The starting design was an 85-residue minibinder that laid its second and third helices against the target, a symmetrical bis(5'-nucleosyl)-tetraphosphatase from an Acholeplasmataceae bacterium. Binding was never measured; every structure and effect described here is a computed prediction.

Target sequence: MKTAEEYKTILWHKYLQSGDRRIIHRYLHSLAVARACEELIDRFSLPVDREKALVAAVLHDYAKFEKPERLLELARQHGVEEKIKKYGPKTWHALLGHYVIMEELGIDDPVILNAVRWHTTGSLEMDLTAEVIFLADFIDDTRLSDVVKEVREAARIDFRKAIAQKIKKKMIDLNNYSQEQIALYNKYSEVQWKS

Starting binder sequence: MKSEKMEKFLEKAKKKIKKAKEKLEKKFKALKSSDGKFSNSDKYYDALDEAINEILEELFDEMMAAGFTPDDMLEFQRRLRRYFQ

The predicted pose of the binder on its target:
């Protein structure tokens, strides 16, 4: 398996090929997520494969600049087109990103693929590594919002509480109170969501 | 000289972000609570994040042209965050 540092170089060249104007911002975000990932692992002594977590952090937005028609074709090829169409296009790079890194980079490690797949929506299927990337993506250094500050402060003292706070914030912001999101929140929260 | 250029970019970013924050606070004044804080309004914070990202996109192009590496720009972002936190 390539190292996280080797994948940083690969990611940069992937983004250069996209022709998008904002590749520097997105690349720096991925590096900031990797940094936040390291801080979480160290702070809580999390029993994860550190290198796999860093690779997942670096690659979580690998598909960010993919054209929608390619993402839809991948969804169709894997029989998930109707499932992913229930989500806004902004989440497709995450939900289908694991297929892109499998195809282009030959990564078949389920720990890395799961963390990439669920980094935006979360899932009851998240393992500890996916939970780290899910939280790191929200609290990375590129956000100055006071809302992110509250979750970032929680992440200093209580890993699972910080995850619950992210989920709650996203439920409110997206007006998404589905049974799936409520169950996800309840998995991490000491206080159950009552509807 | 790179250190001097870094400080110039940091000061430029700080000034632009302060102006953007001041402008948005006026625009969203009605959302403030009586203690002068925004009462958990995502519209203000989302607008602030978008304005900051726009400012940084312009500066990153300039920094890259000036020979700054991604590691330099990540350090720039970290210093900027700590200044505003």
């Amino acid at each position: 398996m390539k190292t996280a540092e080797e994948y940083k170089t690969i990611l940069w060249h992937k983004y250069l090929q996209s022709g998008d104007r904002r590749i520097i911002h997105r690349y720096l975000h991925s590096l900031a997520v990797a940094r936040a990932c390291e801080e979480l692992i160290d702070r809580f002594s999390l029993p994860v494969d550190r290198e796999k977590a860093l690779v997942a952090a670096v690659l979580h937005d690998y598909a960010k600049f993919e054209k929608p028609e390619r993402l839809l074709e991948l969804a169709r090829q894997h029989g998930v087109e109707e499932k992913i169409k229930k989500y806004g296009p902004k989440t497709w790079h995450a939900l289908l990103g694991h297929y892109v890194i499998m195809e282009e980079l030959g990564i078949d490690d389920p720990v890395i693929l799961n963390a990439v797949r669920w980094h935006t929506t979360g899932s009851l299927e998240m393992d500890l590594t996916a939970e780290v990337i899910f939280l790191a993506d929200f609290i990375d250094d590129t956000r100055l919002s006071d809302v992110v500050k509250e979750v970032r402060e929680a992440a200093r003292i209580d890993f699972r509480k910080a995850i619950a706070q992210k989920i709650k914030k996203k439920m409110i912001d997206l007006n998404n109170y589905s049974q799936e999101q409520i169950a996800l929140y309840n998995k991490y929260s000491e206080v159950q969501w009552k509807s | 000289m790179k250190s001097e250029k870094m400080e110039k970019f940091l000061e430029k970013a700080k000034k632009k972000i302060k102006k953007a924050k001041e402008k948005l606070e006026k625009k969203f004044k009605a959302l403030k609570s009586s203690d002068g804080k925004f009462s958990n309004s995502d519209k203000y914070y989302d607008a602030l994040d978008e304005a900051i990202n726009e400012i940084l996109e312009e500066l990153f192009d300039e920094m890259m042209a000036a020979g700054f590496t991604p590691d330099d720009m990540l350090e720039f972002q970290r210093r900027l965050r700590r200044y505003f936190q």

In the middle of the interface, the binder's Phe60, Met64, Pro70, Met73 and Leu74 covered a largely nonpolar helical face formed by the target's Ile24, His25, Tyr27, Leu28, Leu31 and Ala32. Alongside it, binder residues Asp49, Ile52, Gln77 and Arg81 met a target loop running from Asp141 to Ser145. Charges lined the edges: binder Glu57 paired with target Arg22, while binder Arg78 and Arg81 sat near like charges, the target's Arg35 and Arg152.

The first step changed the binder's Asp49 to Leu, in helix 2, and the predicted effect was negative. The aspartate had formed a salt bridge with target Arg143, whereas leucine found no lasting partner, and binder Tyr45 also came away from target Asp146. Giving up a charge pair without gaining any packing probably explained the cost. The starting design was retained.

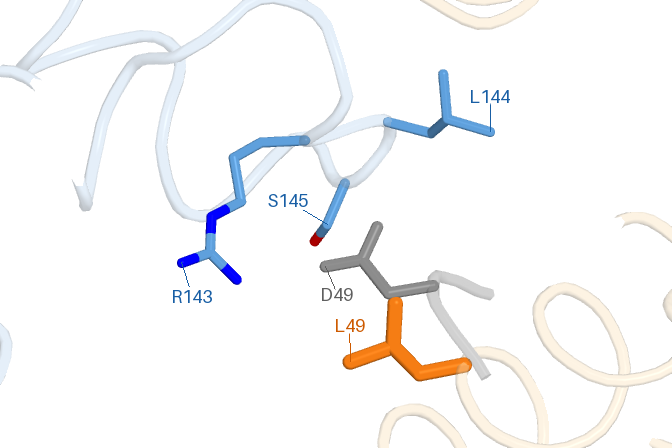
Asp49 to Leu beside target Arg143, Leu144 and Ser145, with the old side chain in gray, the new one in orange and target residues in blue. Dashes in these pictures mark polar contacts in a single prediction; only those that persist from model to model count as bonds in the text.

The next step combined Asp49 to Thr and Ile52 to Phe in helix 2 with Leu74 to Tyr and Gln77 to Trp in helix 3, for a negative predicted effect. The bridge to target Arg143 disappeared, and Phe52 only grazed target Leu144, against which isoleucine had rested. Tyr74 kept the target's Leu28 and Leu31 but lost Ala32 and Arg35, although Trp77 added contact with target Leu28 and Asp141. The rings may have been too bulky to seat together, but no single substitution could be blamed, and none was kept.

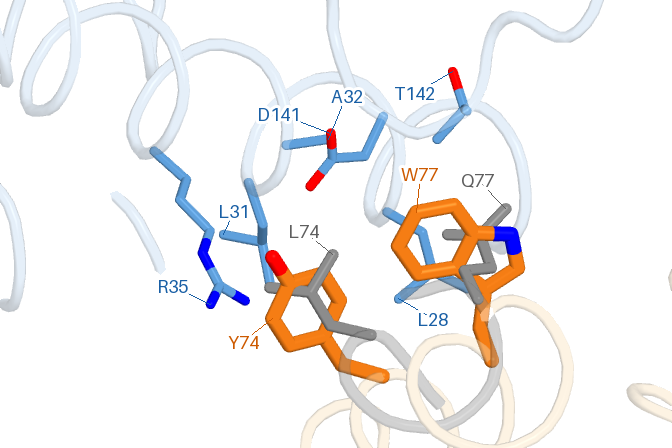
Leu74 to Tyr and Gln77 to Trp, with target Leu28, Leu31, Ala32, Arg35, Asp141 and Thr142.

Glu57 to Met, Leu74 to Phe, Arg81 to Met and Phe84 to Pro were then made together. Their predicted effect was strongly negative, and they were discarded. The binder could no longer be placed reliably, leaving no new contacts to interpret. Losing the charge pair with target Arg22 and putting a proline into helix 3 were both plausible causes.

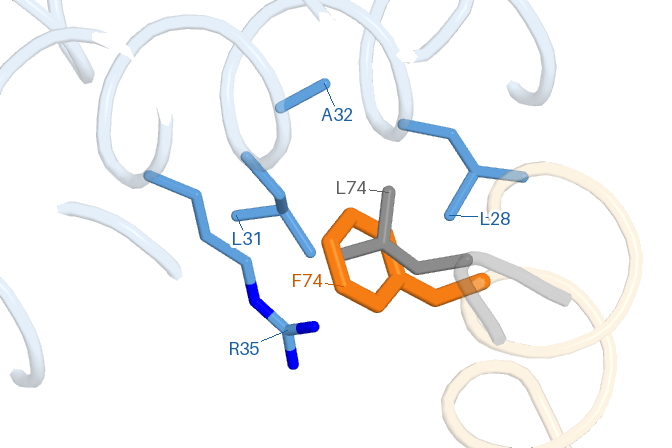
Leu74 to Phe, with target Leu28, Leu31, Ala32 and Arg35.

Changing Gln77 to Met, alone in helix 3, had a strongly positive predicted effect. Glutamine had lain against target Thr142; methionine kept that contact and also reached target Leu144. It has a similar length but no polar amide, which probably suited a spot beside a leucine. Elsewhere, binder Glu50 gained a salt bridge to target Arg22, and binder Glu57 met target Arg21 and hydrogen-bonded to the backbone of target Ile23. The binder's Tyr45 and Pro70 loosened from the target's Asp146 and Tyr27, respectively. This became the best design so far.

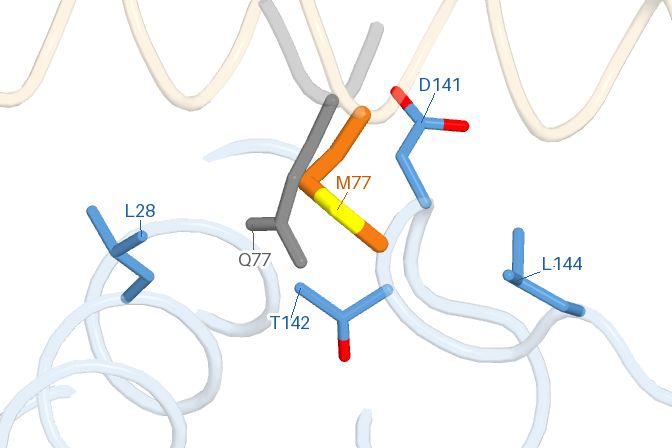
Gln77 to Met among target Leu28, Asp141, Thr142 and Leu144.

With Met77 carried forward, Glu50 to Asp in helix 2 was neutral in its predicted effect. The shorter acid no longer bridged to target Arg22, suggesting that this pairing contributed little by itself. Like every neutral substitution, it was set aside.

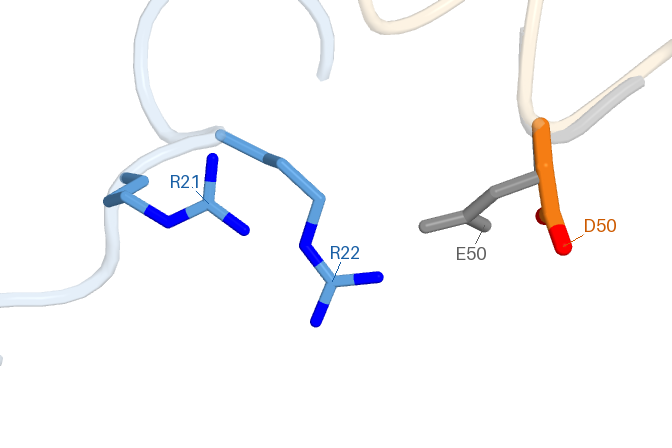
Glu50 to Asp near target Arg21 and Arg22.

A step confined to helix 3 changed Pro70 to Ile, Glu75 to Asp, Arg81 to Asp and Phe84 to Trp; the predicted effect was large and negative. Several new contacts looked attractive: Ile70 settled against target Tyr27 and Leu28, and Asp81 paired with target Arg152 and hydrogen-bonded to target Ser145. Asp75 and Trp84 made little or no contact. However, Arg81's salt bridge to target Asp141 was gone, Met77 left target Leu144, and binder Gln85 lost its hydrogen bonds to the target loop's backbone. A disturbed fit along that loop may have outweighed the gains, and the set was dropped.

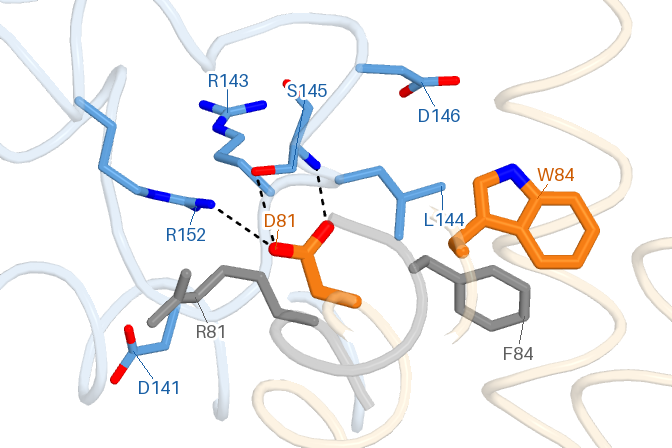
Arg81 to Asp and Phe84 to Trp, with target Asp141, Leu144, Ser145, Asp146 and Arg152.

For Arg81 to Ser on its own, the predicted effect was neutral. Arginine had stretched across the target's Asp141, Leu144 and Arg152, while serine simply hydrogen-bonded to the Asp141 backbone. Binder Arg78 also lost its bridge to that aspartate. Relief from repulsion by target Arg152 may have balanced the lost contacts.

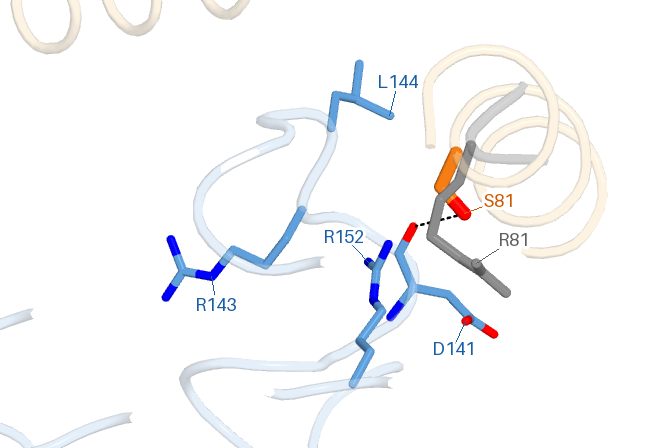
Arg81 to Ser, with target Asp141, Arg143, Leu144 and Arg152.

Asp46 to Glu, in helix 2, had no appreciable predicted effect. Neither acid made sustained contact with the target, so the extra length apparently had nothing to engage.

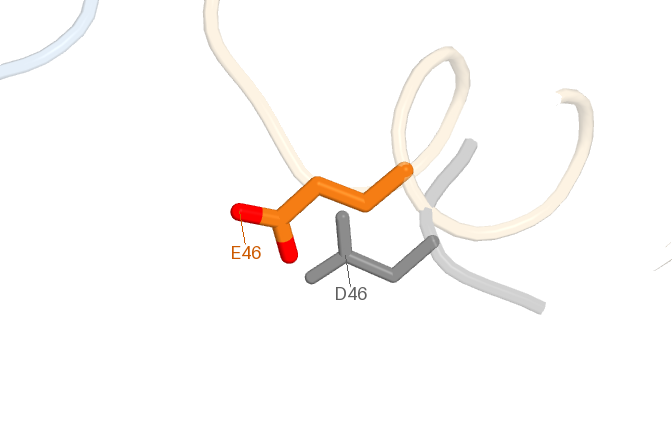
Asp46 to Glu, with no target residue near enough to draw.

Next came Arg81 to Pro, with a neutral predicted effect. Proline merely brushed target Leu144 and gave up arginine's other contacts. Elsewhere, the binder's Met64, Pro70 and Met73 gained packing against the target's Trp12, Tyr27 and Ile24, while some polar contacts from helix 2 lapsed. Together with the serine result, this suggested that Arg81 was dispensable despite its many neighbors.

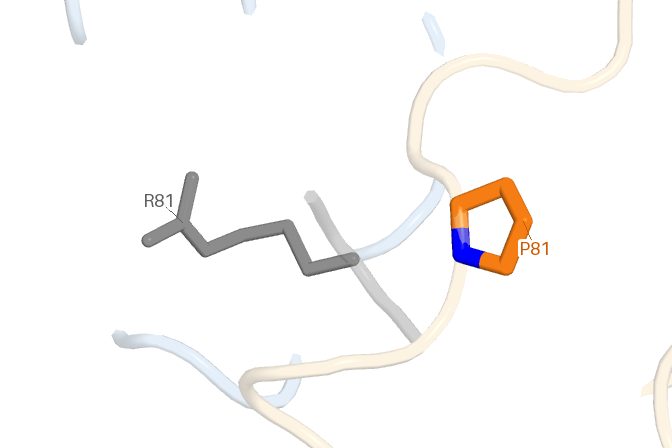
Arg81 to Pro, with the old binder overlaid on the new pose and no target residue close enough to show.

Replacing Met73 with Gln in helix 3 likewise gave a neutral predicted effect. Glutamine leaned on target Leu28 as methionine had, so a flexible chain of similar length seemed sufficient here. The contrast with position 77 was instructive, since the choice between these same residues had mattered greatly there.

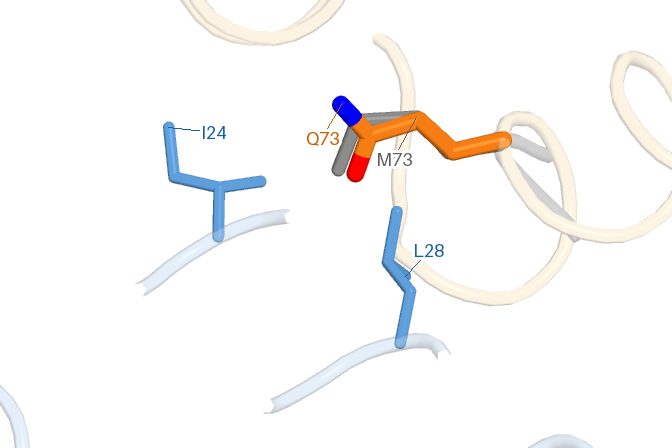
Met73 to Gln beside target Ile24 and Leu28.

The following step joined Phe60 to Leu and Asp61 to Asn in helix 2 with Pro70 to Phe and Glu75 to Asp in helix 3, and its predicted effect was positive. Leu60 preserved the contacts with target Ile24, His25 and Leu28, and Asn61 drew closer to Ile24. Where proline had only skimmed the surface, Phe70 lay against the target's Trp12, Tyr27 and Leu31, a natural setting for an aromatic ring. Asp75 formed a salt bridge with target Arg35 that glutamate had not made. Binder Leu56 and Met64 also gained contact with target His25 and Trp12, respectively, though binder Asn53 lost its hydrogen bond to His25. Fuller nonpolar coverage and the new charge pair could both have helped, but their contributions were not separated. All four substitutions joined Met77 in the best design so far.

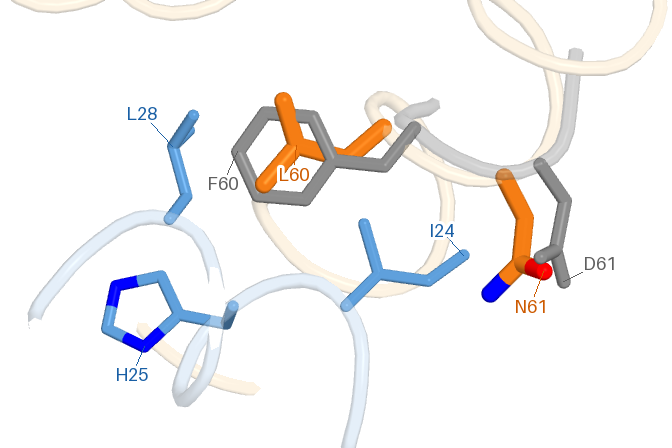
Phe60 to Leu and Asp61 to Asn, with target Ile24, His25 and Leu28.

On that background, the predicted effect of Leu56 to Gln in helix 2 was neutral. Glutamine stayed against target His25 and added a hydrogen bond to it. That bond may only have repaid the cost of taking an amide out of water.

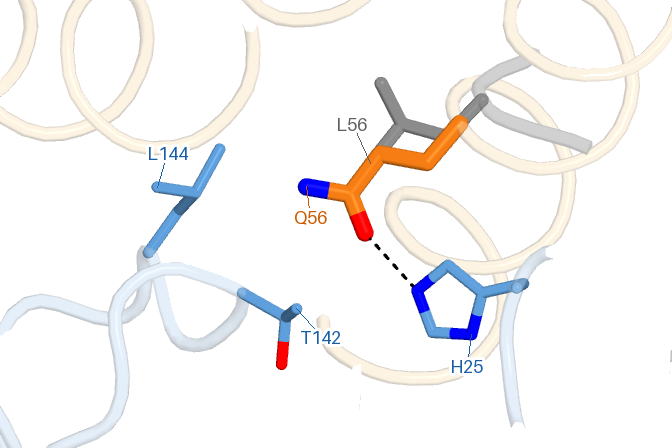
Leu56 to Gln near target His25, Thr142 and Leu144.

Glu50 to Gln produced essentially no predicted effect. Removing the charge broke the salt bridge with target Arg22, perhaps harmlessly because binder Glu54 also paired with that arginine.

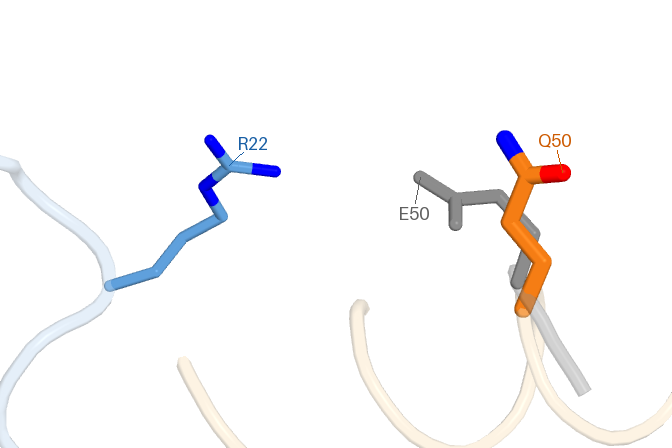
Glu50 to Gln beside target Arg22.

Glu50 to Asp then recurred on the newer design, and the predicted effect was again neutral. Aspartate made only glancing contact with target Arg22 in place of the bridge. Neither length nor charge seemed critical at this position.

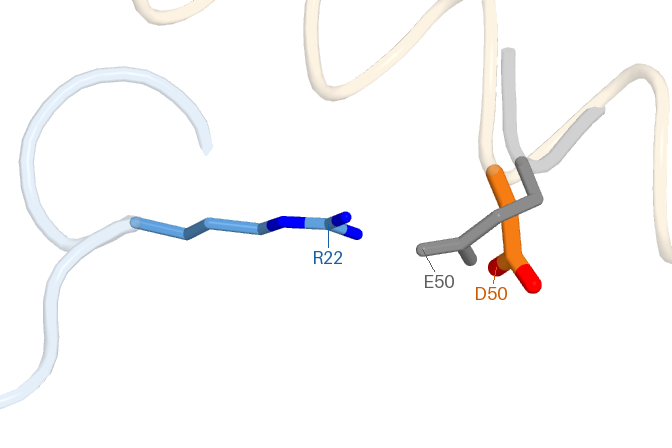
Glu50 to Asp beside target Arg22.

Changing Tyr45 to Arg, in helix 2, had a neutral predicted effect. The tyrosine had no stable partner by this stage, whereas arginine reached target Val147 and formed a salt bridge with target Asp173. Across the interface, however, the binder's Leu74 and Asp75 lost their polar links to target Arg35, so one set of contacts may have been traded for another.

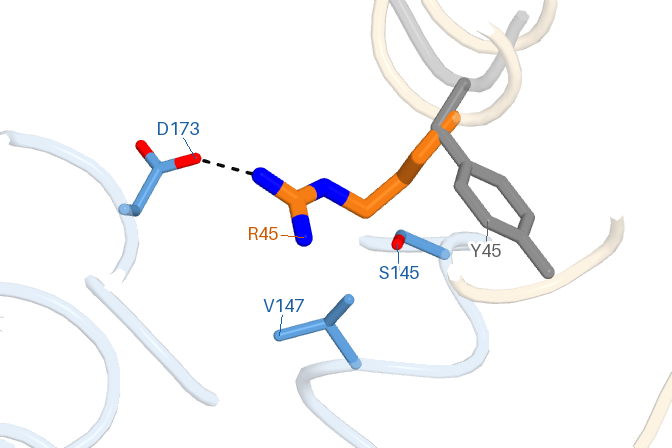
Tyr45 to Arg, with target Ser145, Val147 and Asp173.

With Asn53 to Asp, also in helix 2, the predicted effect was negligible. Both side chains lay at the fringe of target Arg22 and His25, and the added charge formed no salt bridge.

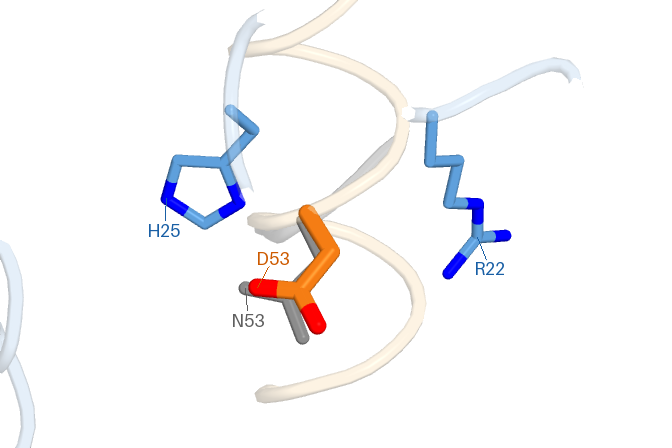
Asn53 to Asp near target Arg22 and His25.

Another step combined Ile52 to Leu, Glu54 to Gln and Glu57 to Gln in helix 2 with Met73 to Ile in helix 3. The predicted effect was strongly negative. Glu54 had bridged to target Arg21 and Arg22, but Gln54 held neither. Glu57 had hydrogen-bonded to the backbone of target Ile24 and His25; Gln57 instead lay among the target's Trp12, Leu16, Ile23 and Ile24. Leu52 lacked a lasting partner, Ile73 scarcely reached target Leu28, and binder Asn61 and Met64 came off target Ile24. Neutralizing both acids probably let helix 2 slip, although the other substitutions may have contributed.

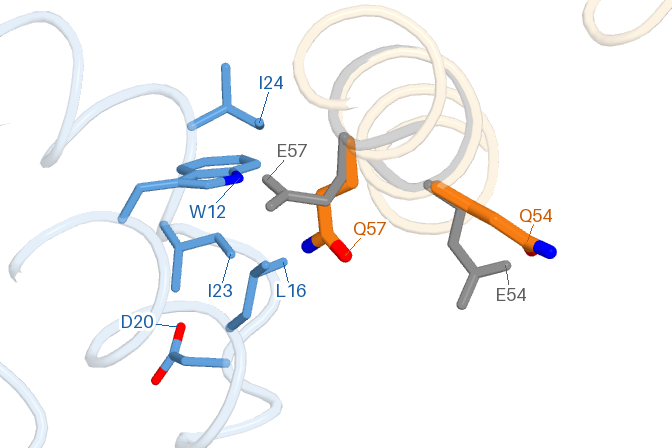
Glu57 to Gln and Glu54 to Gln, with the old binder overlaid on the new pose and target Trp12, Leu16, Asp20, Ile23 and Ile24 shown.

The best design overall therefore carried Phe60 to Leu, Asp61 to Asn, Pro70 to Phe, Glu75 to Asp and Gln77 to Met. Relative to the start, their combined predicted effect was strongly positive, and the interface was modelled with confidence.

Final binder sequence: MKSEKMEKFLEKAKKKIKKAKEKLEKKFKALKSSDGKFSNSDKYYDALDEAINEILEELLNEMMAAGFTFDDMLDFMRRLRRYFQ

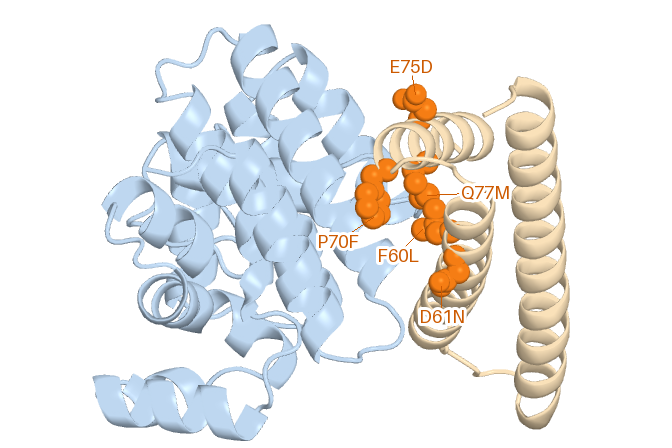
The final complex, with the target in pale blue, the binder in pale orange and side chains that differ from the start as orange spheres.

Against this target, the predictions favored a nonpolar center spanning the helical face and the neighboring loop. The clearest preference was for flexible, hydrophobic methionine at binder position 77, which finally touched target Leu28, Thr142 and Leu144. Leucines at binder positions 60 and 74, methionine at 64 and an aromatic ring at 70 covered target Trp12 and the face from Ile24 to Ala32, though none was tested alone. At the edges, the favored design placed acids at binder positions 54 and 57 by target Arg21, Arg22 and the adjoining backbone, and at 75 opposite target Arg35. It also kept Asp49, whose replacement had been costly at the start.

Binder positions 45, 46, 50, 53, 56, 73 and 81 tolerated the single substitutions tried, and an extra hydrogen bond or salt bridge there brought no predicted gain. The predictions argued against leucine at 49 and, less certainly because the changes came in groups, against crowding the center with large rings, neutralizing both 54 and 57, or remodelling helix 3 in ways that pulled Met77 away from the target's Leu144.